# Substitutions in a minibinder against a Streptomycetaceae NYN domain-containing protein

The target is an NYN domain-containing protein from Streptomycetaceae.

Target sequence: MARKLRRARRLVVDSDNVYMWSVRHRHTRDGSGTRECRTTLSLWREGTQRRLAVVFREGPGRAVSGGYFEAGAVVAGGAWLNLHEPGVARRFLDEATARGLLPETQRTVETDGWPLFDAVAGNAPAAPA

Starting binder sequence: SKKERIRELKKEIEELAKRVRKKYPNLDFSVRVEEGTEPNGKKIYIVEFSVEGRSMGKKADESNAEAIIILAEAVVRYLKRMLQ

The predicted pose of the binder on its target:
Amino acid sequence: MARKLRRARRLVVDSDNVYMWSVRHRHTRDGSGTRECRTTLSLWREGTQRRLAVVFREGPGRAVSGGYFEAGAVVAGGAWLNLHEPGVARRFLDEATARGLLPETQRTVETDGWPLFDAVAGNAPAAPA
Amino acid sequence: SKKERIRELKKEIEELAKRVRKKYPNLDFSVRVEEGTEPNGKKIYIVEFSVEGRSMGKKADESNAEAIIILAEAVVRYLKRMLQ
Repeated sequence: MARKLRRARRLVVDSDNVYMWSVRHRHTRDGSGTRECRTTLSLWREGTQRRLAVVFREGPGRAVSGGYFEAGAVVAGGAWLNLHEPGVARRFLDEATARGLLPETQRTVETDGWPLFDAVAGNAPAAPA
Repeated sequence: SKKERIRELKKEIEELAKRVRKKYPNLDFSVRVEEGTEPNGKKIYIVEFSVEGRSMGKKADESNAEAIIILAEAVVRYLKRMLQ
């Protein structure tokens, strides 16, 4: 059963503002390990094709949960967020909305998720241990 | 080296996990940090962590050992917060 996107779920902001969201993980295999792991949180208003792809790529100081596990965690600065949690998805929607990142035309636009992670996780440099 | 750092983190996580299990004996909690060798001789590292329905994990070889370190450091921080 090879579905490219997991079943999209509804995210009700209020009666007039309903969004859809889904989480998808990809990686490049290198032997038994994984490289270029990325997890994408997709957000769009219900009934439209105006999609924002919030992409979390591994990099220095940034890790993405994956491999043989359910791949929803994104990790940096000692904090982790599970993208499969509706509350986390809502916080990313709110941050993306505040930044004007949602496309206004019927297309998919990608954005780097890590700047949003820093905001959603609570300004990580000032966070207590 | 990254191998040495992973071994340090493994020891620290094991010590913290014992304390968490003692403080919260009924908590749904598990952690696993392992170092292994595949049949082809390649070193691999595994980190798994779950607590009350939240989970993360990764299996990676030497070329991505930093990702293992990042996850393990987040586990250490989480466990320390649980013990405060």

Every structure and binding outcome here comes from computation, and none has been measured.

## Step 1: M56L/S63Y

The binder's M56, on strand 3, rests against target W80, and its loop residue S63 hydrogen-bonds to target R35. Does M56L/S63Y bring stronger predicted binding than the starting design?

No, the two are about level, and the start remains the parent, the design on which the next step builds. L56 still meets target W80, while Y63 lies against R35 without the hydrogen bond. Leucine seems a fair hydrophobic stand-in for methionine.

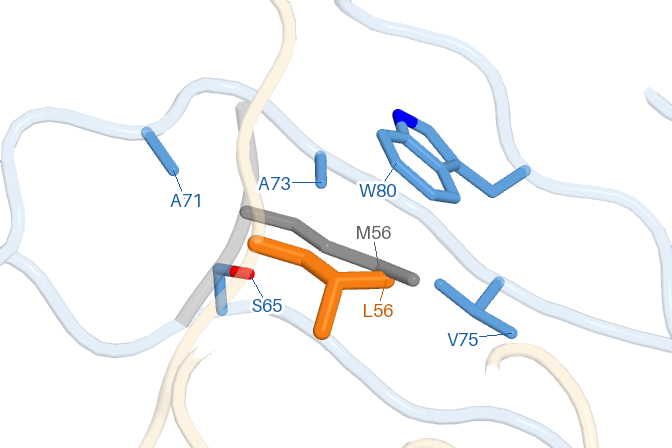
M56L near target V75 and W80, with the old side chain gray, the new one orange and target residues blue. Dashes in these pictures mark polar contacts in a single prediction; a bond that most other predictions lack is treated as absent in the text.

## Step 2: D61N/Y78P

Binder D61 sits in a loop near the like-charged target D30, and Y78, on helix 2, leans on target W80. Does predicted binding rise after D61N/Y78P?

No, it falls steeply, and the parent stays. The variant cannot be placed reliably on the target. Proline removes an aromatic ring and tends to break helices, which may outweigh any relief of charge repulsion, though the two effects are not separated.

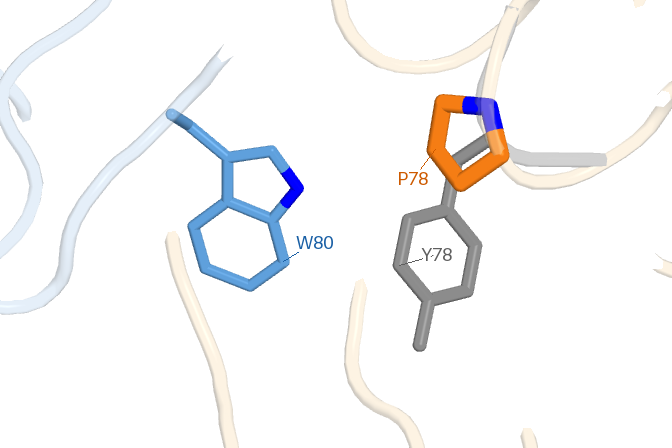
Y78P beside target W80, with the variant overlaid on the parent's pose.

## Step 3: I70F/R77N

On binder helix 2, I70 nestles among target G61, R62, A63 and V75, while R77 contacts target G78. Does I70F/R77N hurt modelled binding?

Yes, predicted binding suffers, and the pair is dropped. The binder shifts, F70 lies over target E58, G59 and P60, and N77 only grazes G78. Binder N64 and E66 lose their hydrogen bonds to the target. The phenyl ring may be too bulky for the isoleucine's site.

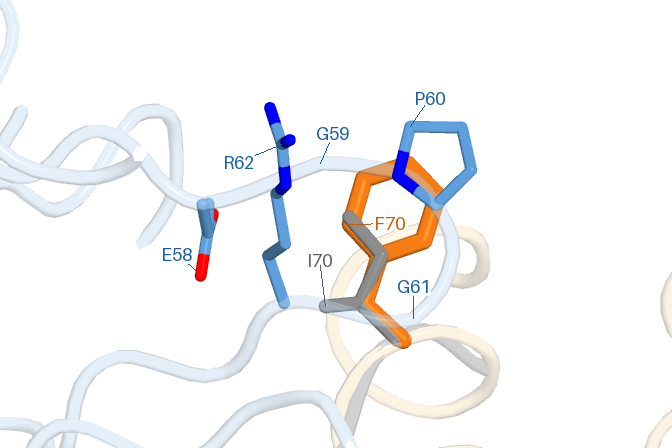
I70F near target E58 through R62, with the parent overlaid on the new pose.

## Step 4: R77N

Now take R77N alone, replacing the arginine that rests on target G78. Does it make the modelled association less stable?

No, the association is predicted to be more stable, and this variant becomes the parent. N77 keeps the contact and adds a hydrogen bond to the backbone of target G78. A short amide seems well suited to a glycine, which offers only backbone partners. This also points to I70F as the liability in step 3.

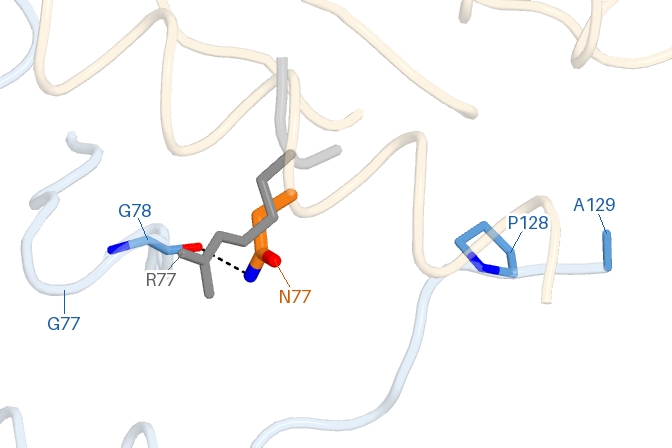
R77N with target G77, G78, P128 and A129.

## Step 5: E48I/A74T

Binder E48, on strand 2, lies against target Y68 and F69, and A74, on helix 2, touches target G78. Does E48I/A74T lose or gain predicted affinity?

It loses a great deal and is discarded. In a shifted pose, I48 has no lasting contact and T74 meets target W80. Binder R54 loses its salt bridge to target E85, and G57 its hydrogen bond to target S65. Either losing the aromatic contacts or crowding position 74 could displace the binder.

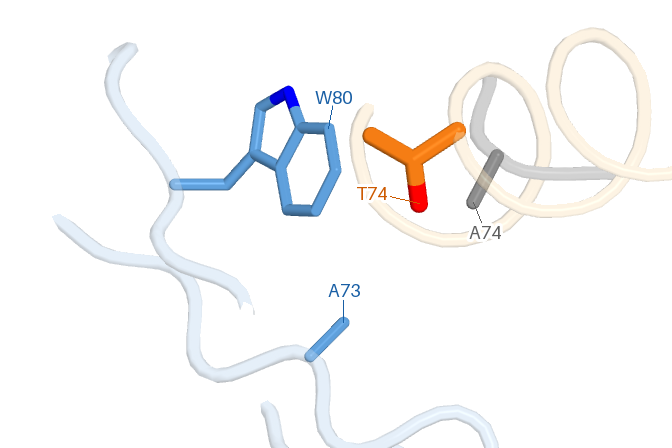
A74T near target A73 and W80, with the parent overlaid on the new pose.

## Step 6: K42E

Binder K42, on strand 2, just brushes target S32. Which way does predicted binding move when K42E reverses its charge?

It stays about flat, so the parent is unchanged. E42 skims target S32 and G33, and the hydrogen bond from binder S63 to target R35 disappears. Neither this peripheral charge nor that bond seems to matter much.

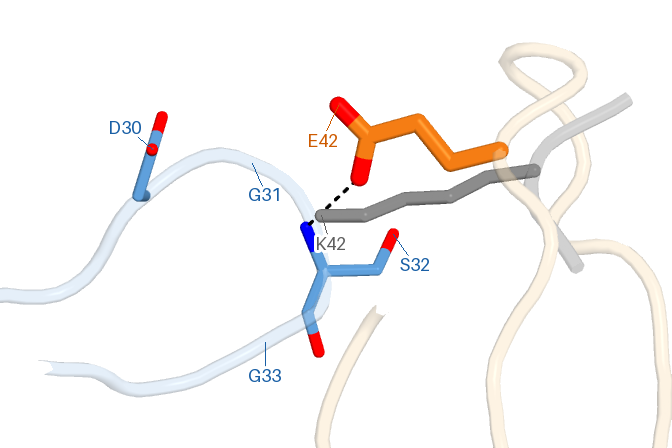
K42E beside target D30 through G33.

## Step 7: K42E/Y78E

Binder K42 grazes target S32, while Y78 in this parent contacts target W80, A127 and P128. Does K42E/Y78E give stronger computed binding?

No, predicted binding weakens sharply, and the parent stands. The binder adopts a different pose, with E42 free of steady contact and E78 touching target A71 and N82 and hydrogen-bonding to the G72 backbone. Since K42E alone is neutral, the likely cause is putting a carboxylate where an aromatic ring met nonpolar partners.

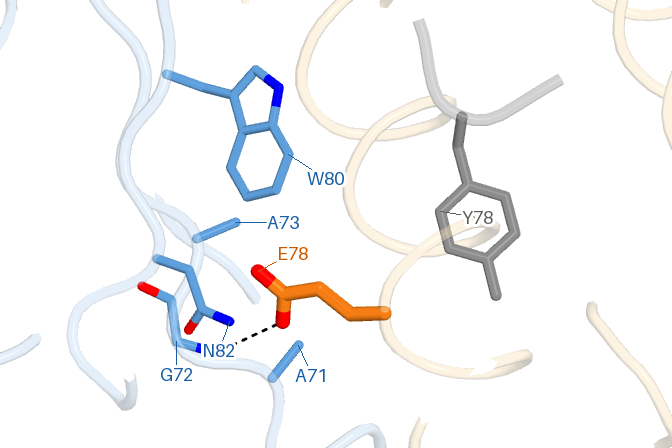
Y78E near target A71, G72, W80 and N82, with the parent overlaid on the new pose.

## Step 8: I70V/A74L

Back on binder helix 2, I70 covers target G61, R62, A63 and V75, and A74 sits against target G78. Does modelled binding rise after I70V/A74L?

No, it drops far below the parent's, and neither substitution is kept. V70 lets go of target R62, while L74 spreads over target V75, G78, A79 and W80. Binder N77 loses its hydrogen bond. Leucine may prop the helix away from the target, so touching more residues need not mean a better fit, but the shorter valine may share the blame.

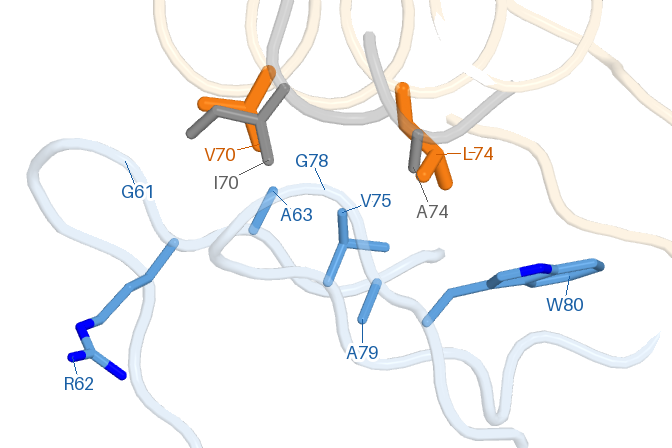
I70V/A74L with target R62, A63, V75, G78 and W80.

## Step 9: K59S/D61I

Binder K59, on strand 3, lies along target Y68, and D61 lightly touches target G33. Does K59S/D61I hurt predicted binding?

Yes, badly, so the parent stays. The binder shifts, with S59 against target S65 and I61 lacking a steady partner. Binder S55 gains a backbone hydrogen bond to target N82, but E48, G57 and K58 lose their respective links to target F69, S65 and E58. The long lysine may help seat the strand, although a hydrophobic residue in the loop could also disturb it.

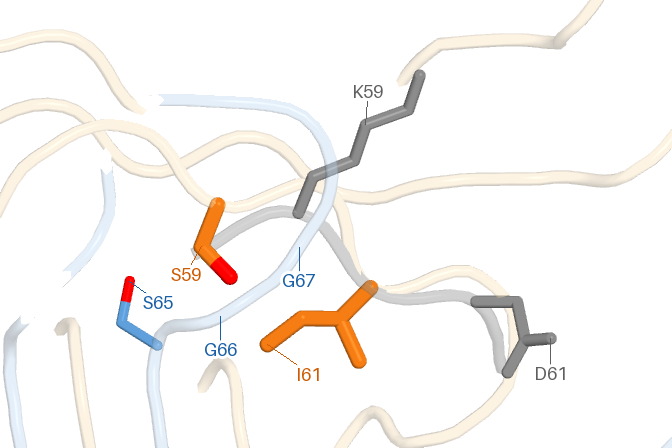
K59S/D61I near target S65, G66 and G67, with the parent overlaid on the new pose.

## Step 10: K58V

Binder K58, on strand 3, forms a salt bridge with target E58 and a hydrogen bond to the backbone of target V64. Does K58V make the computed association less stable?

Yes, it is predicted to be far less stable, with no dependable pose, and lysine is retained. Valine has neither the charge nor a side-chain donor for those interactions. Because this substitution comes alone, it is good evidence that K58 anchors the modelled interface.

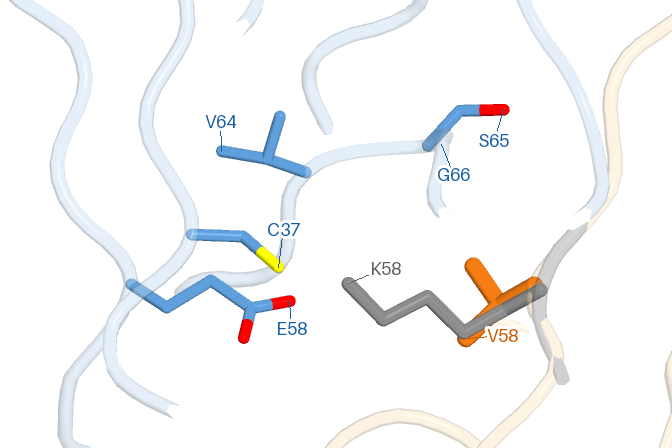
K58V near target E58 and V64, with the variant overlaid on the parent's pose.

## Step 11: E66K/M82I

On binder helix 2, E66 only skims target G61, and M82 does the same to target A127 and P128. Does E66K/M82I lose or gain expected affinity?

Neither, to any clear degree, and the parent carries on. K66 holds no steady contact, and I82 meets target A129. Binder S55 gains a backbone hydrogen bond to target N82 as S63 loses its bond to target R35. Both substituted residues probably have little contact to lose.

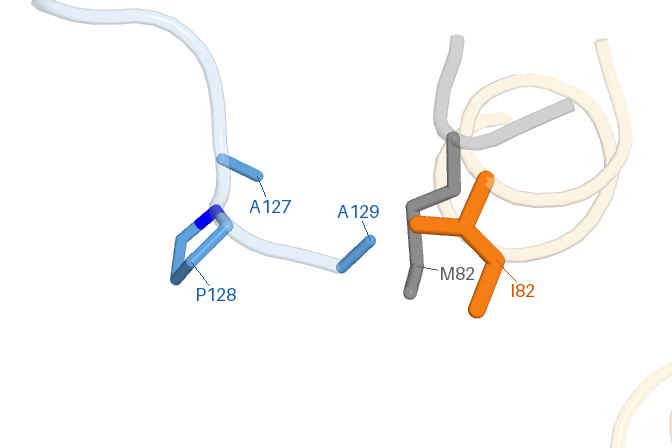
M82I beside target A127, P128 and A129.

## Step 12: A74L/Y78Q

Binder A74 touches target G78, and Y78, a helical turn along, contacts target W80, A127 and P128. Which direction does predicted binding take with A74L/Y78Q?

Downward, so the pair is set aside. L74 reaches target V75, G78 and W80, but Q78 finds no stable partner, and binder F49 leaves target W80. As in step 8, N77 loses its hydrogen bond, which suggests that bulk at 74 interferes with it. Losing the tyrosine ring may add to the cost.

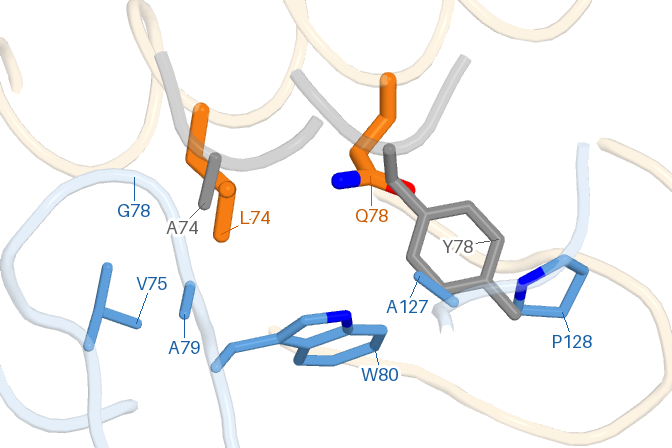
A74L/Y78Q with target V75, G78, W80, A127 and P128.

## Step 13: I46V/K58N

Binder I46, on strand 2, grazes target Y68, while K58 holds target E58 and the V64 backbone. Does I46V/K58N strengthen modelled binding?

No, predicted binding weakens, and the parent remains. V46 has no lasting contact, and N58 hydrogen-bonds to target T34 and touches G66. Binder K42 gains a salt bridge with target D30. These new links apparently fall short of replacing the lysine's, though I46V may also contribute.

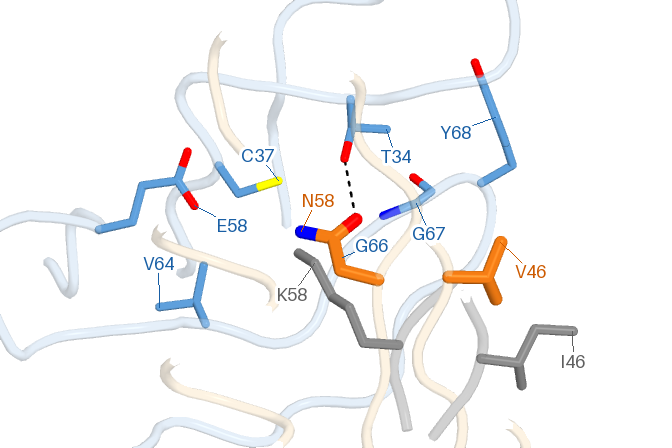
I46V/K58N with target T34, E58, V64, G66 and Y68.

## Step 14: K58A/Y78Q

Binder K58 engages target E58 and V64, and Y78 lies against target W80, A127 and P128. Does computed binding rise after K58A/Y78Q?

No, it falls a long way, and the variant is dropped. No trustworthy pose emerges, so there are no new contacts to read. Alanine, like valine, cannot make the lysine's polar interactions, which may be enough to explain the result whatever Y78Q adds.

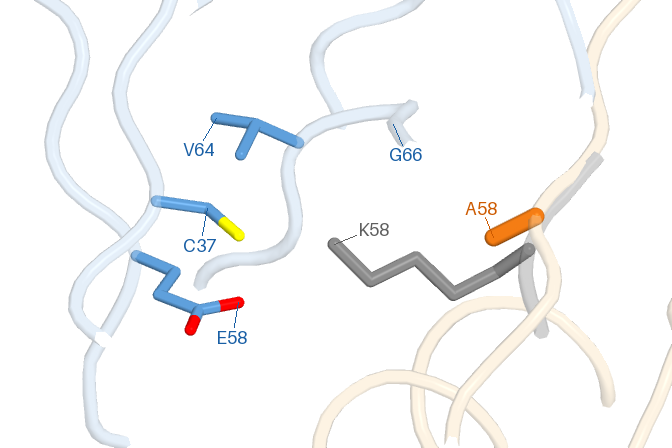
K58A with target C37, E58, V64 and G66.

## Step 15: L71H/V75I

On binder helix 2, L71 touches target V75, while the binder's own V75 has no steady target contact. Does L71H/V75I hurt predicted binding?

No, it helps, and both substitutions join R77N in the new parent. H71 stays against target V75 and adds a hydrogen bond to S65, and binder M56 now reaches target V75 too. Histidine seems to suit a spot with both nonpolar and polar neighbours. I75 makes no steady target contact, but an effect within the binder cannot be excluded.

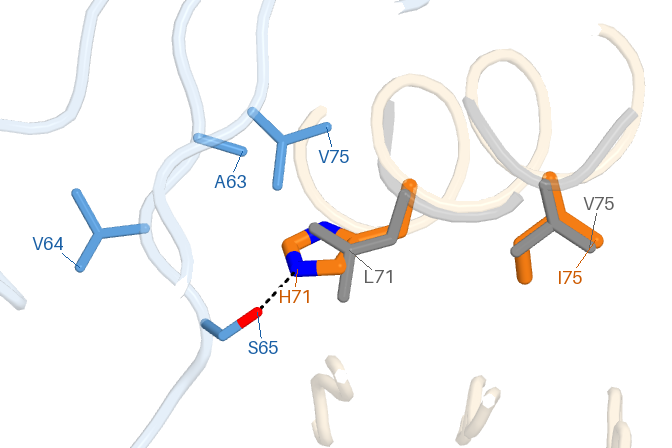
L71H/V75I with target A63, V64, S65 and V75.

## Step 16: Y24E/M82L

In this parent, neither binder Y24, in a loop, nor M82, on helix 2, keeps contact with the target. Does Y24E/M82L make the modelled association less stable?

No, predicted stability increases, and this variant becomes the parent. E24 and L82 have no steady target contact either, although binder V51 now meets target W80 and H71 meets target A63. The contacts of the substituted residues do not explain the gain, which may be indirect.

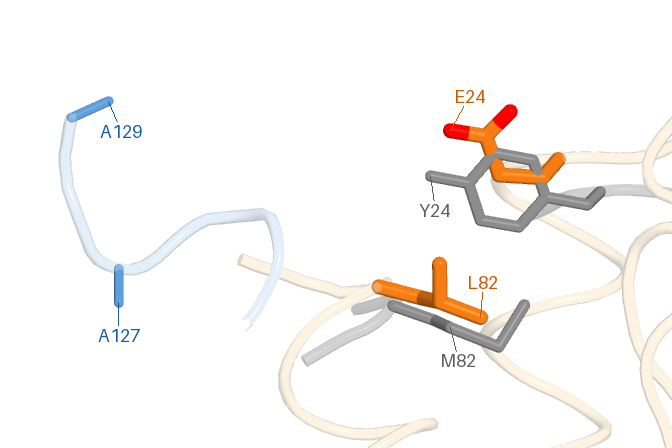
Y24E/M82L with target A127 and A129.

## Step 17: M56T

Binder M56 now spans target V75 and W80 from strand 3. Does M56T lose or gain predicted affinity?

It loses heavily, and methionine stays. T56 retains only target W80. Binder V51 and R54 no longer press against that ring, and E48 loses its hydrogen bond to target Y68. With leucine tolerated in step 1, the inference is that this site needs a longer, more hydrophobic side chain than threonine.

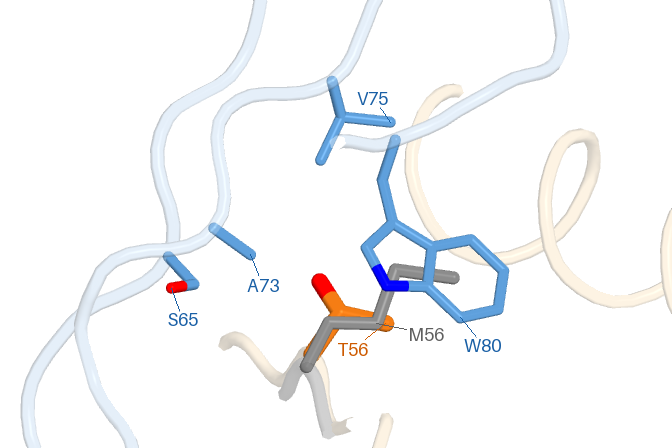
M56T with target S65, A73, V75 and W80.

## Step 18: K58H/S63Y

Binder K58 pairs with target E58, hydrogen-bonds to the V64 backbone and touches S65, while binder S63 only brushes target R35. Which way does modelled binding move with K58H/S63Y?

Downward, and the parent is kept. H58 rests on target G66 and hydrogen-bonds to its backbone, Y63 has no steady partner, and binder N64 loses its bond to target E58. Since S63Y is tolerated alongside M56L in step 1, the missing lysine is the likelier cause.

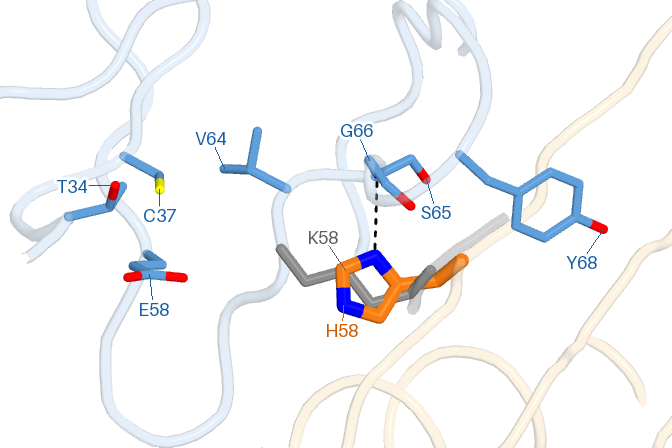
K58H with target E58, V64, S65 and G66.

## The design carrying Y24E/L71H/V75I/R77N/M82L

The best design overall is the one from step 16, which is predicted to bind far better than the start and has a confidently modelled interface.

Final binder sequence: SKKERIRELKKEIEELAKRVRKKEPNLDFSVRVEEGTEPNGKKIYIVEFSVEGRSMGKKADESNAEAIIIHAEAIVNYLKRLLQ

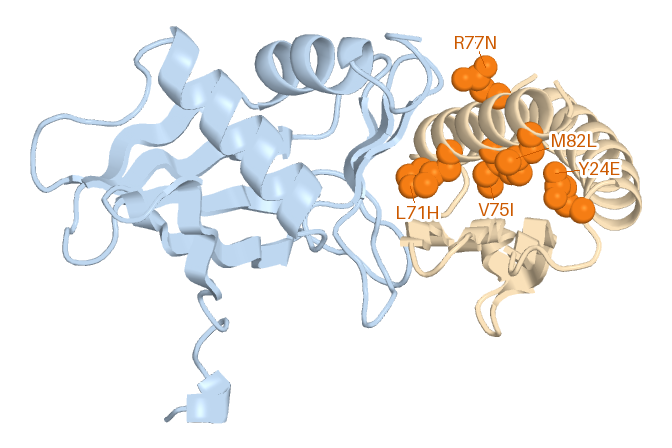
The whole final complex, with the target pale blue, the binder pale orange and side chains that differ from the start as orange spheres.

So what does this target want from a binder? On strand 3, the predictions favor lysine at 58, reaching target E58 and the V64 backbone, beside a G57 whose backbone bonds to target S65 and G66. They favor a long hydrophobic residue at binder position 56, joining F49, V51 and R54 around target W80, and the best design keeps E48 against target Y68.

On binder helix 2, they favor isoleucine at 70 on the patch around target A63 and V75, a small alanine at 74, and asparagine at 77 bonding to the backbone of target G78. Histidine at 71, tested only together with I75, adds a bond to target S65.

The clearest things to avoid, by these predictions, are replacing binder K58, threonine at 56 and phenylalanine at 70. Paired substitutions also argue against enlarging A74 or replacing E48, K59 or Y78, although none is tested alone and Y78 is not among the final design's main contacts.